The target is a CARD domain-containing protein from Tylenchina, possibly just one domain of it.

Target sequence: MTPNPNGVPPSRSLADIRAEQAGNLEQLRSRLVNVDPRDLVPLLVARHVLNTGDMALVYSQEQPSDQLDKLICLLKTKNHWLGPLTDALIRNGHGSVAEELMRISSARTPKVV

Starting binder: SEEERERIREKYEAILRQFRKSMRRILRSLEQEYERARRRGAGEEVARALRREIRELRRQGREAFRGLERELERLLRQ

Here is the predicted structure of the unmutated complex.
């Protein structure tokens, strides 16, 4: 976690960060169609991004596309999913998708690396 | 109703089965990564971090699994 020690007004609010991350997630959607959303959820629950009710909602959808839609909708309501989602993708063999997520996240913030 | 209870039970049992299967796969992958780090001998900090991650994930997975079981029990009592 990178601290902001300067104490000046926050350059970005939590709401701004959430909105930016939601946009990044939408850009990634086409890359997620070949990822089984049920494989991502256990790590997200373990990392406290999702709760067990969220897990039941995702798993209860019958079609993979509906499961993905539900997962994306749930993540958009959370503040700190980027790291955990990246980790879930890597641990489930989707490292190239994780790299794309990180690239998208860097491109939307003009700040360095 | 009995039909609704049976439907709820079947749904949650499938969810529990899938959750367990997914967690086992992730843990197996991490365990393999841990063994590779140990064999190389150059990644003691990496190996220690992986061991902690495996232990924590097992604990959190059991807690989540029990949480789902409790939710099922709650729904069946209604």
């Amino acid at each position: 976690m990178t601290p902001n020690p300067n104490g000046v007004p926050p350059s970005r609010s939590l709401a701004d960060i959430r909105a930016e991350q939601a946009g990044n997630l939408e850009q990634l959607r086409s890359r997620l169609v070949n990822v089984d959303p049920r494989d991502l959820v256990p790590l997200l629950v373990a990392r406290h991004v999702l709760n067990t009710g969220d897990m039941a909602l995702v798993y209860s959808q019958e079609q993979p596309s509906d499961q993905l839609d539900k997962l994306i909708c749930l993540l958009k309501t959370k503040n700190h999913w980027l790291g955990p989602l990246t980790d879930a993708l890597i641990r489930n063999g989707h490292g190239s998708v994780a790299e794309e997520l990180m690239r998208i996240s860097s491109a939307r913030t003009p700040k360095v690396v | 109703s009995e039909e609704e209870r049976e439907r709820i039970r079947e749904k949650y049992e499938a969810i529990l089965r899938q959750f367990r299967k997914s967690m086992r796969r992730i843990l197996r992958s991490l365990e393999q990564e841990y063994e590779r780090a140990r064999r190389r001998g150059a990644g003691e900090e990496v190996a220690r971090a992986l061991r902690r991650e495996i232990r924590e994930l097992r604990r959190q997975g059991r807690e989540a699994f029990r949480g789902l079981e409790r939710e099922l029990e709650r729904l069946l009592r209604q």

Every structure and binding effect described here is a computational prediction, not a measurement.

## Positions 26 and 30

Taken as a pair, p.Ile26Asp/p.Leu30Gln appears to disfavor binding heavily. In the starting design, our first incumbent, both residues lie on helix 1 against the target's Arg91. The mutant has no reliable pose. Arginine offers a greasy stem as well as a charge, and two polar swaps probably forfeit that packing.

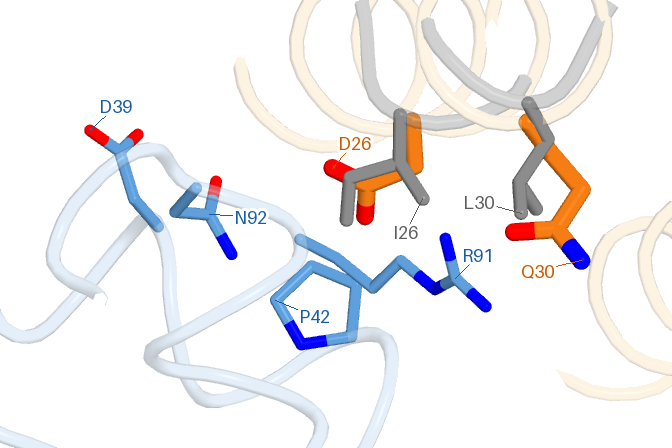
p.Ile26Asp/p.Leu30Gln laid onto the earlier pose near target Asp39, Pro42, Arg91 and Asn92, with old side chains gray, new ones orange and target residues blue. Each close-up shows one of several predicted models, with close polar atoms joined by dashes; a bond that most other predictions lack is treated as absent in the text.

## Aspartate at 67

For p.Gly67Asp, the prediction is roughly unchanged affinity. The binder's Gly67, on helix 2, makes no consistent contact, and aspartate only grazes the target's Thr52. The incumbent stays.

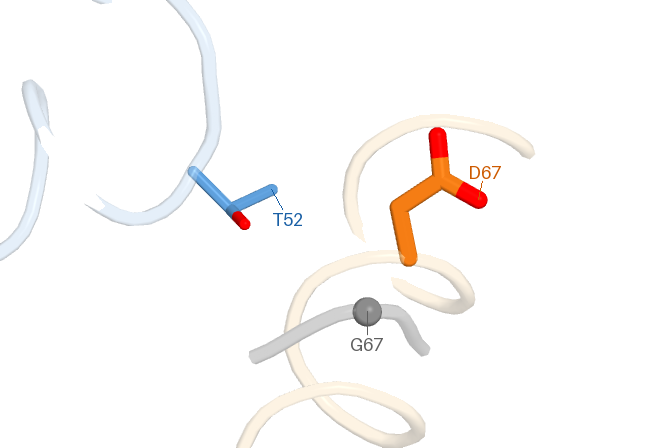
p.Gly67Asp beside target Thr52.

## Phenylalanine at 11

The swap p.Lys11Phe may make the binder more potent than the incumbent. On helix 1, lysine rests against the target's Ser60, whereas phenylalanine covers Ala56 too. A flat, nonpolar ring plausibly suits the surface these small residues present. The mutant becomes the incumbent.

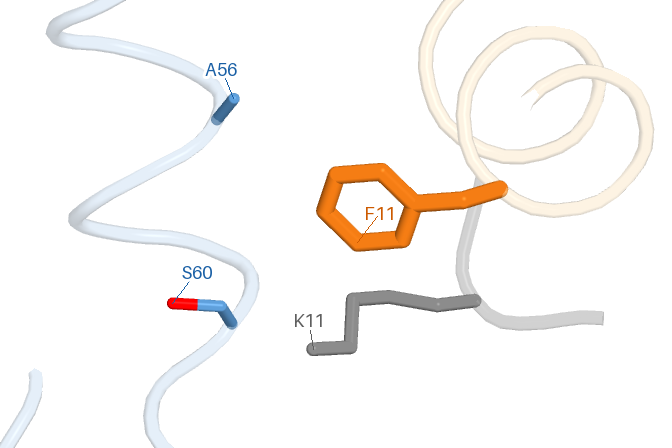
p.Lys11Phe with target Ala56 and Ser60.

## Tyrosine at 67

If p.Gly67Tyr is made, the binder is predicted to bind far worse. Glycine at most brushes the target's Thr52, while tyrosine packs against it. Since aspartate is tolerated, I suspect the ring is too bulky, though the contacts alone don't explain the loss.

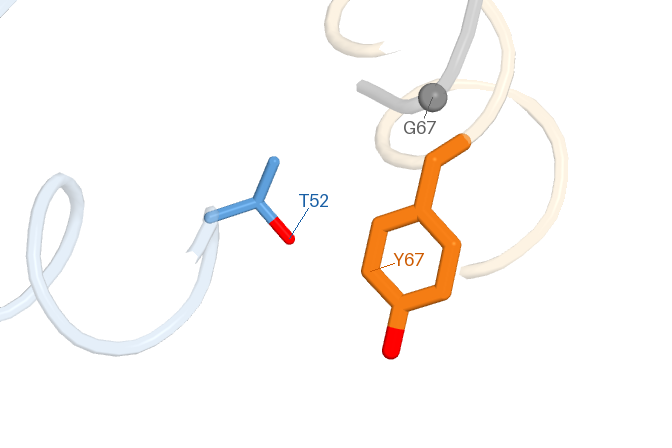
p.Gly67Tyr beside target Thr52.

## Positions 18 and 30

Should p.Gln18His/p.Leu30Met be adopted, the target is expected to be held more tightly. On helix 1, Gln18 simply leans on the target's Tyr59. Histidine packs against Arg38 and Tyr59 and hydrogen-bonds to Asp39 and Tyr59. Methionine preserves leucine's contact with target Arg91, while the binder's Arg25 loses its salt bridge to Asp39. Histidine's richer contacts are suggestive, but neither swap is isolated. Both go forward.

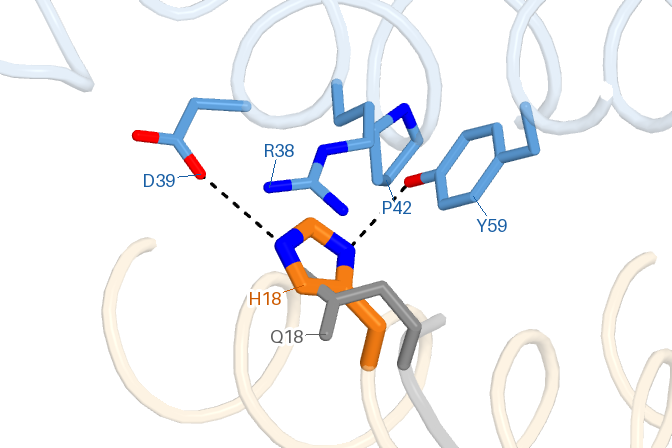
p.Gln18His among target Arg38, Asp39, Pro42 and Tyr59.

## Positions 15 and 19

Together, the swaps p.Ile15Arg/p.Phe19Val appear to disfavor binding severely. In the incumbent's helix 1, Ile15 covers the target's Met55, Ala56 and Tyr59, and Phe19 covers Pro42, Val45 and Met55. The mutant cannot be placed with confidence. Adding a charge while shrinking its neighbor probably dismantles this hydrophobic core.

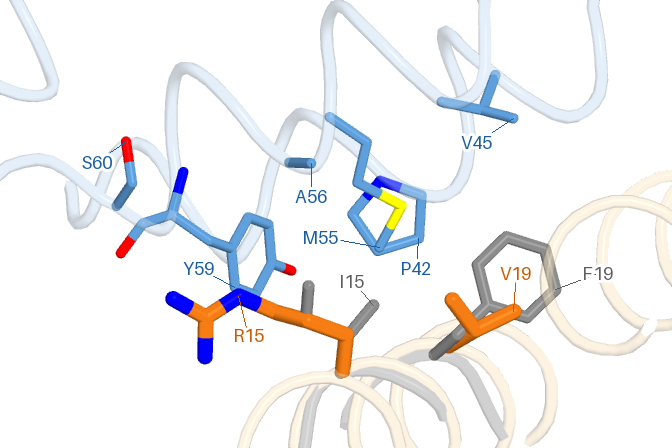
p.Ile15Arg/p.Phe19Val laid onto the earlier pose near target Pro42, Val45, Met55, Ala56 and Tyr59.

## Isoleucine at 68

The p.Leu68Ile mutant brings a predicted gain in affinity. Both isomers pack from helix 2 against the target's Thr52 and Met55, and the binder's Glu53 actually loses a salt bridge to target Arg47. The contacts don't account for the gain, but this is the new incumbent.

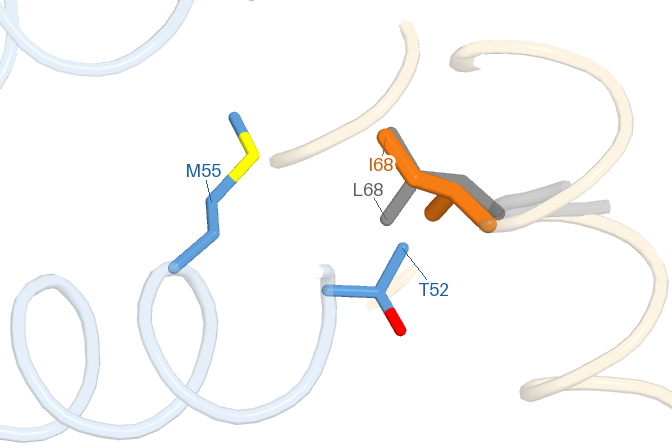
p.Leu68Ile with target Thr52 and Met55.

## Positions 11 and 68

The pair p.Phe11Ser/p.Ile68Asp may leave the binder far less potent. Serine gives up phenylalanine's hold on target Ala56, Tyr59 and Ser60. Aspartate keeps touching target Thr52 and hydrogen-bonds to it, but abandons Met55. Contacts shift elsewhere too, with the binder's His18 losing its bond to target Asp39. The small gains apparently cannot replace two hydrophobic anchors.

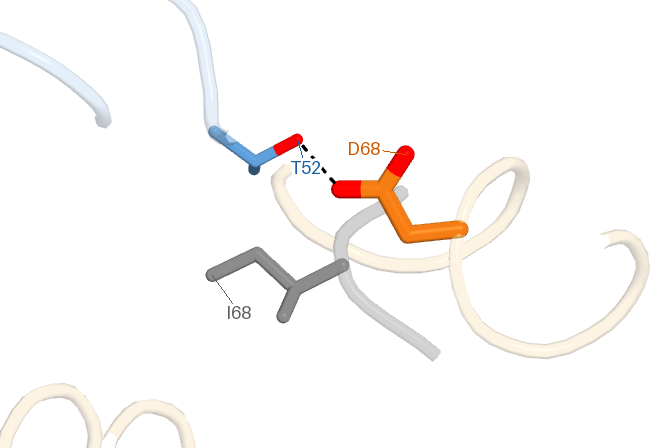
p.Ile68Asp near target Thr52, with the old binder laid onto the new pose.

## Leucine at 60

With p.Gln60Leu, the binder should bind about equally well in the model. Either side chain packs from helix 2 onto the target's Ala46, so the amide seems dispensable. Other contacts reshuffle without net benefit, and the incumbent keeps glutamine.

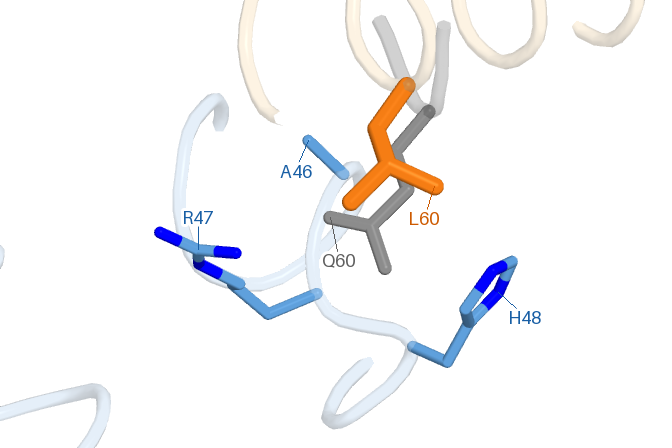
p.Gln60Leu near target Ala46, Arg47 and His48.

## Tryptophan at 11

Were p.Phe11Trp adopted, the predicted hold on the target would be much weaker. Tryptophan retains target Tyr59 and Ser60 but loses Ala56, and the binder's His18 trades its hydrogen bond with target Asp39 for one with the Arg38 backbone. The larger ring probably cannot seat as phenylalanine does.

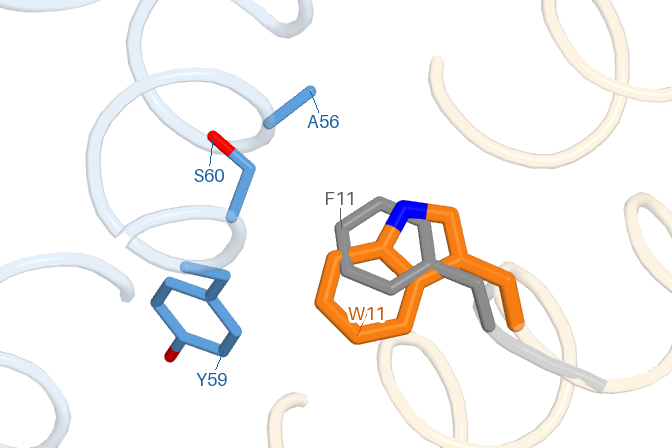
p.Phe11Trp with target Ala56, Tyr59 and Ser60.

## Glutamine at 33

On its own, p.Glu33Gln appears neutral for predicted binding. The salt bridge from helix 1 to the target's Arg91 becomes a hydrogen bond, and the binder's Glu53 regains target Arg47. A neutral partner for Arg91 seems sufficient here, but the incumbent stands.

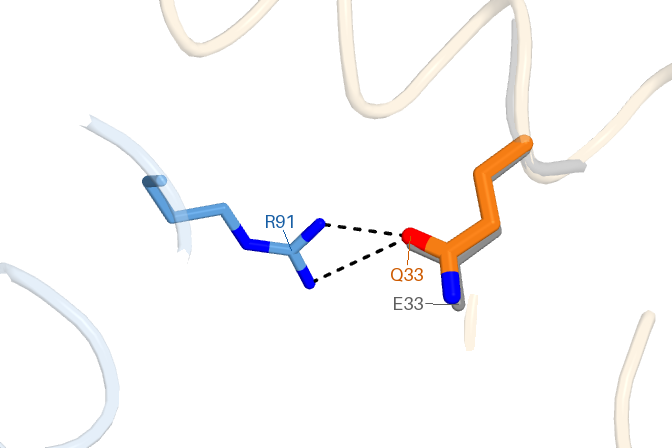
p.Glu33Gln facing target Arg91.

## Positions 15 and 33

For p.Ile15Ser/p.Glu33Gln, the prediction is a loss of affinity. Gln33 again hydrogen-bonds to the target's Arg91, while serine keeps isoleucine's contact with Tyr59 but no longer reaches Met55. Because the glutamine swap is neutral alone, the small, polar serine is the likely cause.

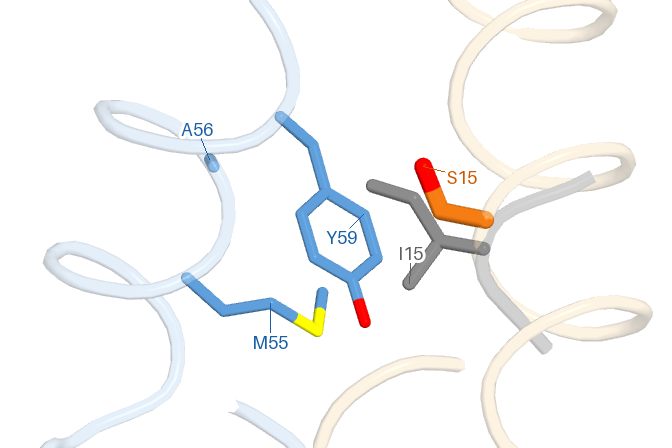
p.Ile15Ser near target Met55, Ala56 and Tyr59.

## Arginine at 33

The swap p.Glu33Arg may render the binder less potent. The salt bridge to target Arg91 disappears and arginine finds no lasting partner, presumably repelled by the like charge. Farther away, the binder's His18, Phe19 and Ile68 each lose a contact.

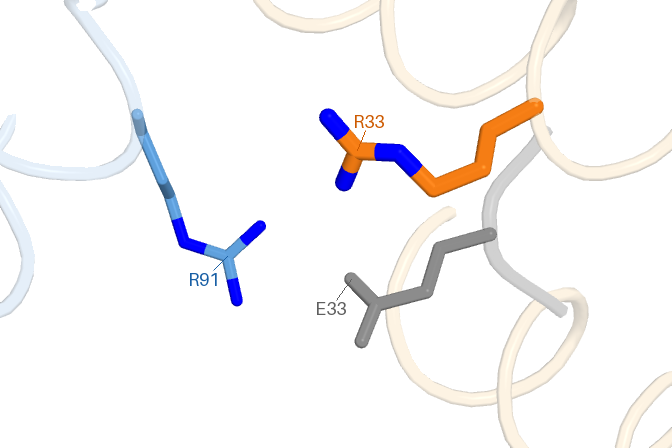
p.Glu33Arg near target Arg91.

## Positions 22 and 29

If p.Ser22Val/p.Ser29Gln is made on helix 1, the binder is expected to bind better. Serine 22 touches only the target's Pro42, while valine packs on Asp39 as well. Position 29 skims target Arg91 either way, and the binder's Ile68 slips off target Thr52. Valine's extra nonpolar surface is a plausible explanation, though untested alone. Both swaps join the incumbent.

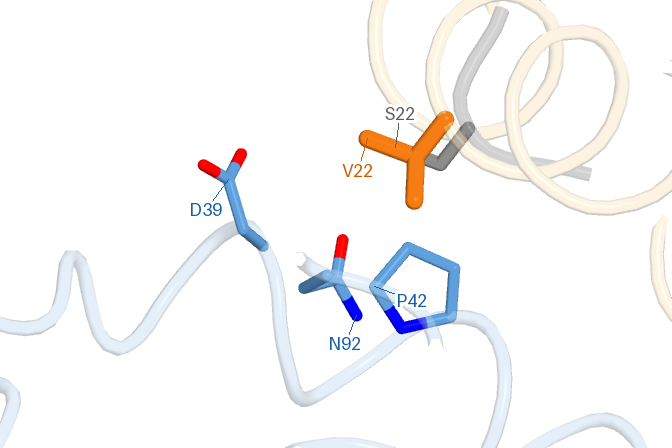
p.Ser22Val with target Asp39, Pro42 and Asn92.

## Serine at 11

Should p.Phe11Ser be adopted alone, the modelled grip weakens. Contact from this position to target Ala56, Tyr59 and Ser60 vanishes. The binder's Tyr12 and Ile15 pick up Ala56, but apparently cannot stand in for the ring.

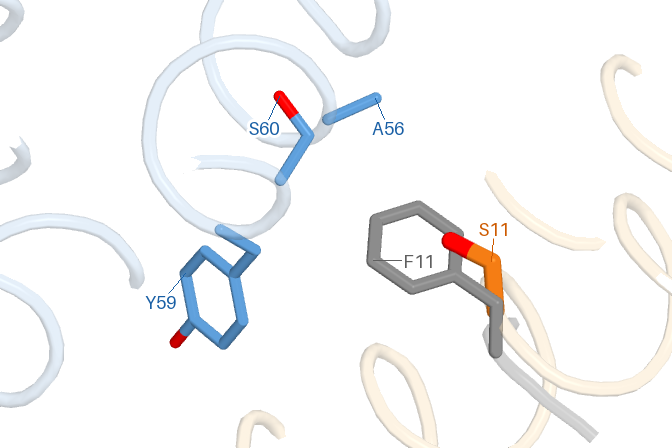
p.Phe11Ser near target Ala56, Tyr59 and Ser60.

## Positions 25 and 64

Taken together, p.Arg25Leu/p.Ala64Thr appears to disfavor binding. In this incumbent, Arg25 on helix 1 salt-bridges to the target's Asp39 and hydrogen-bonds to Asn92, and leucine does neither. On helix 2, alanine grazes target Val45 and Ala46, while threonine packs on Val45. The binder's Phe19 loses Val45 and its Ile68 loses Met55. Lost polar bonds, crowding by threonine or both could be responsible.

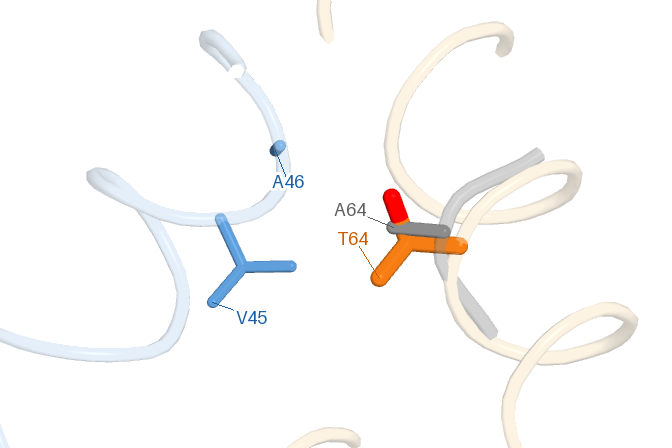
p.Ala64Thr beside target Val45 and Ala46.

## Positions 15 and 30

The p.Ile15Val/p.Met30Arg mutant shows a large predicted loss of affinity. Valine preserves the contacts with target Met55 and Tyr59. Arginine packs on target Arg91 as methionine does, but brings a positive charge close to it, and the binder's Glu53 loses its salt bridge to Arg91. Repulsion looks the likelier cause, although the shorter valine may contribute.

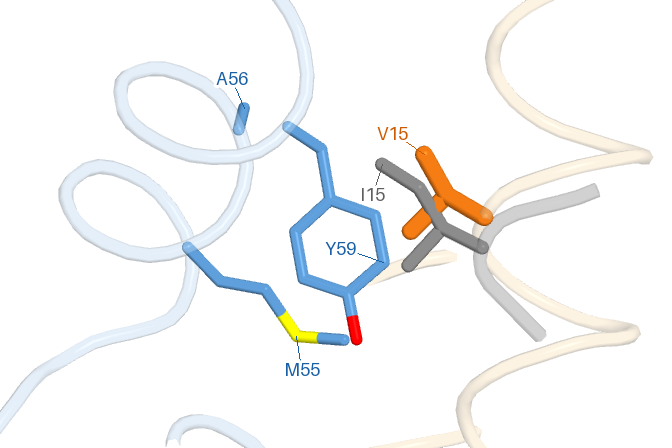
p.Ile15Val with target Met55, Ala56 and Tyr59.

## Tyrosine at 15

The swap p.Ile15Tyr may make the binder less potent. Tyrosine keeps target Tyr59, gains Ala56 and hydrogen-bonds to the Ser60 backbone, but leaves Met55. The binder's Phe11 also loses Ala56, and its Arg25 loses the bridge to target Asp39. As with serine here, giving up Met55 seems costly.

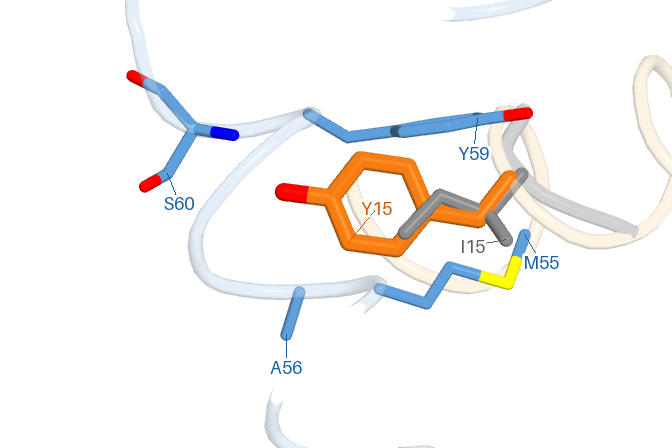
p.Ile15Tyr among target Met55, Ala56, Tyr59 and Ser60.

## What the target wants

The best design is the last incumbent, p.Lys11Phe/p.Gln18His/p.Ser22Val/p.Ser29Gln/p.Leu30Met/p.Leu68Ile. It has a confidently modelled interface and is predicted to bind far better than the start.

Final binder: SEEERERIREFYEAILRHFRKVMRRILRQMEQEYERARRRGAGEEVARALRREIRELRRQGREAFRGIERELERLLRQ

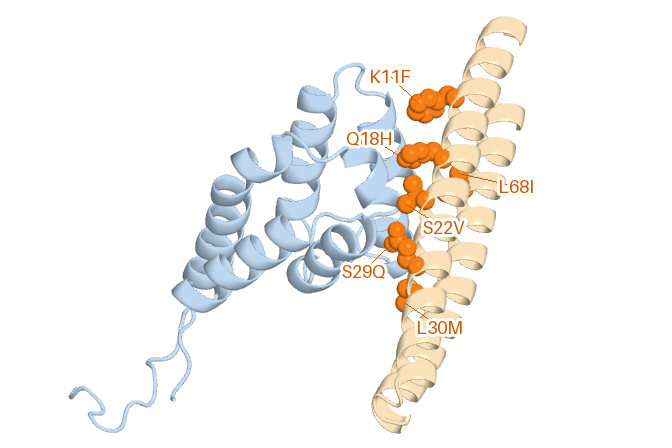
The final complex, with the target pale blue, the binder pale orange and side chains that differ from the start as orange spheres.

The predictions favor a well-fitted hydrophobic face, carried mainly by helix 1. The binder's Phe11 covers target Ala56, Tyr59 and Ser60, its Ile15 covers Met55 and Tyr59, and its Phe19, Val22 and Met23 gather around Pro42. Helix 2 adds Ile68 against target Met55. Size matters, since both smaller and larger replacements fare worse at 11 and 15.

Around that core, the models favor the binder's His18 and Arg25 as polar partners for target Asp39, though neither is tested alone. The target's Arg91 seems best served by nonpolar packing from binder positions 26 and 30, with glutamate at 53 and glutamate or glutamine at 33. Binder position 60 accepts glutamine or leucine.

The predictions argue against positive charge near the target's Arg91, a bulky ring at binder position 67, and trading hydrophobic anchors for polar side chains, even when a new hydrogen bond comes with the trade.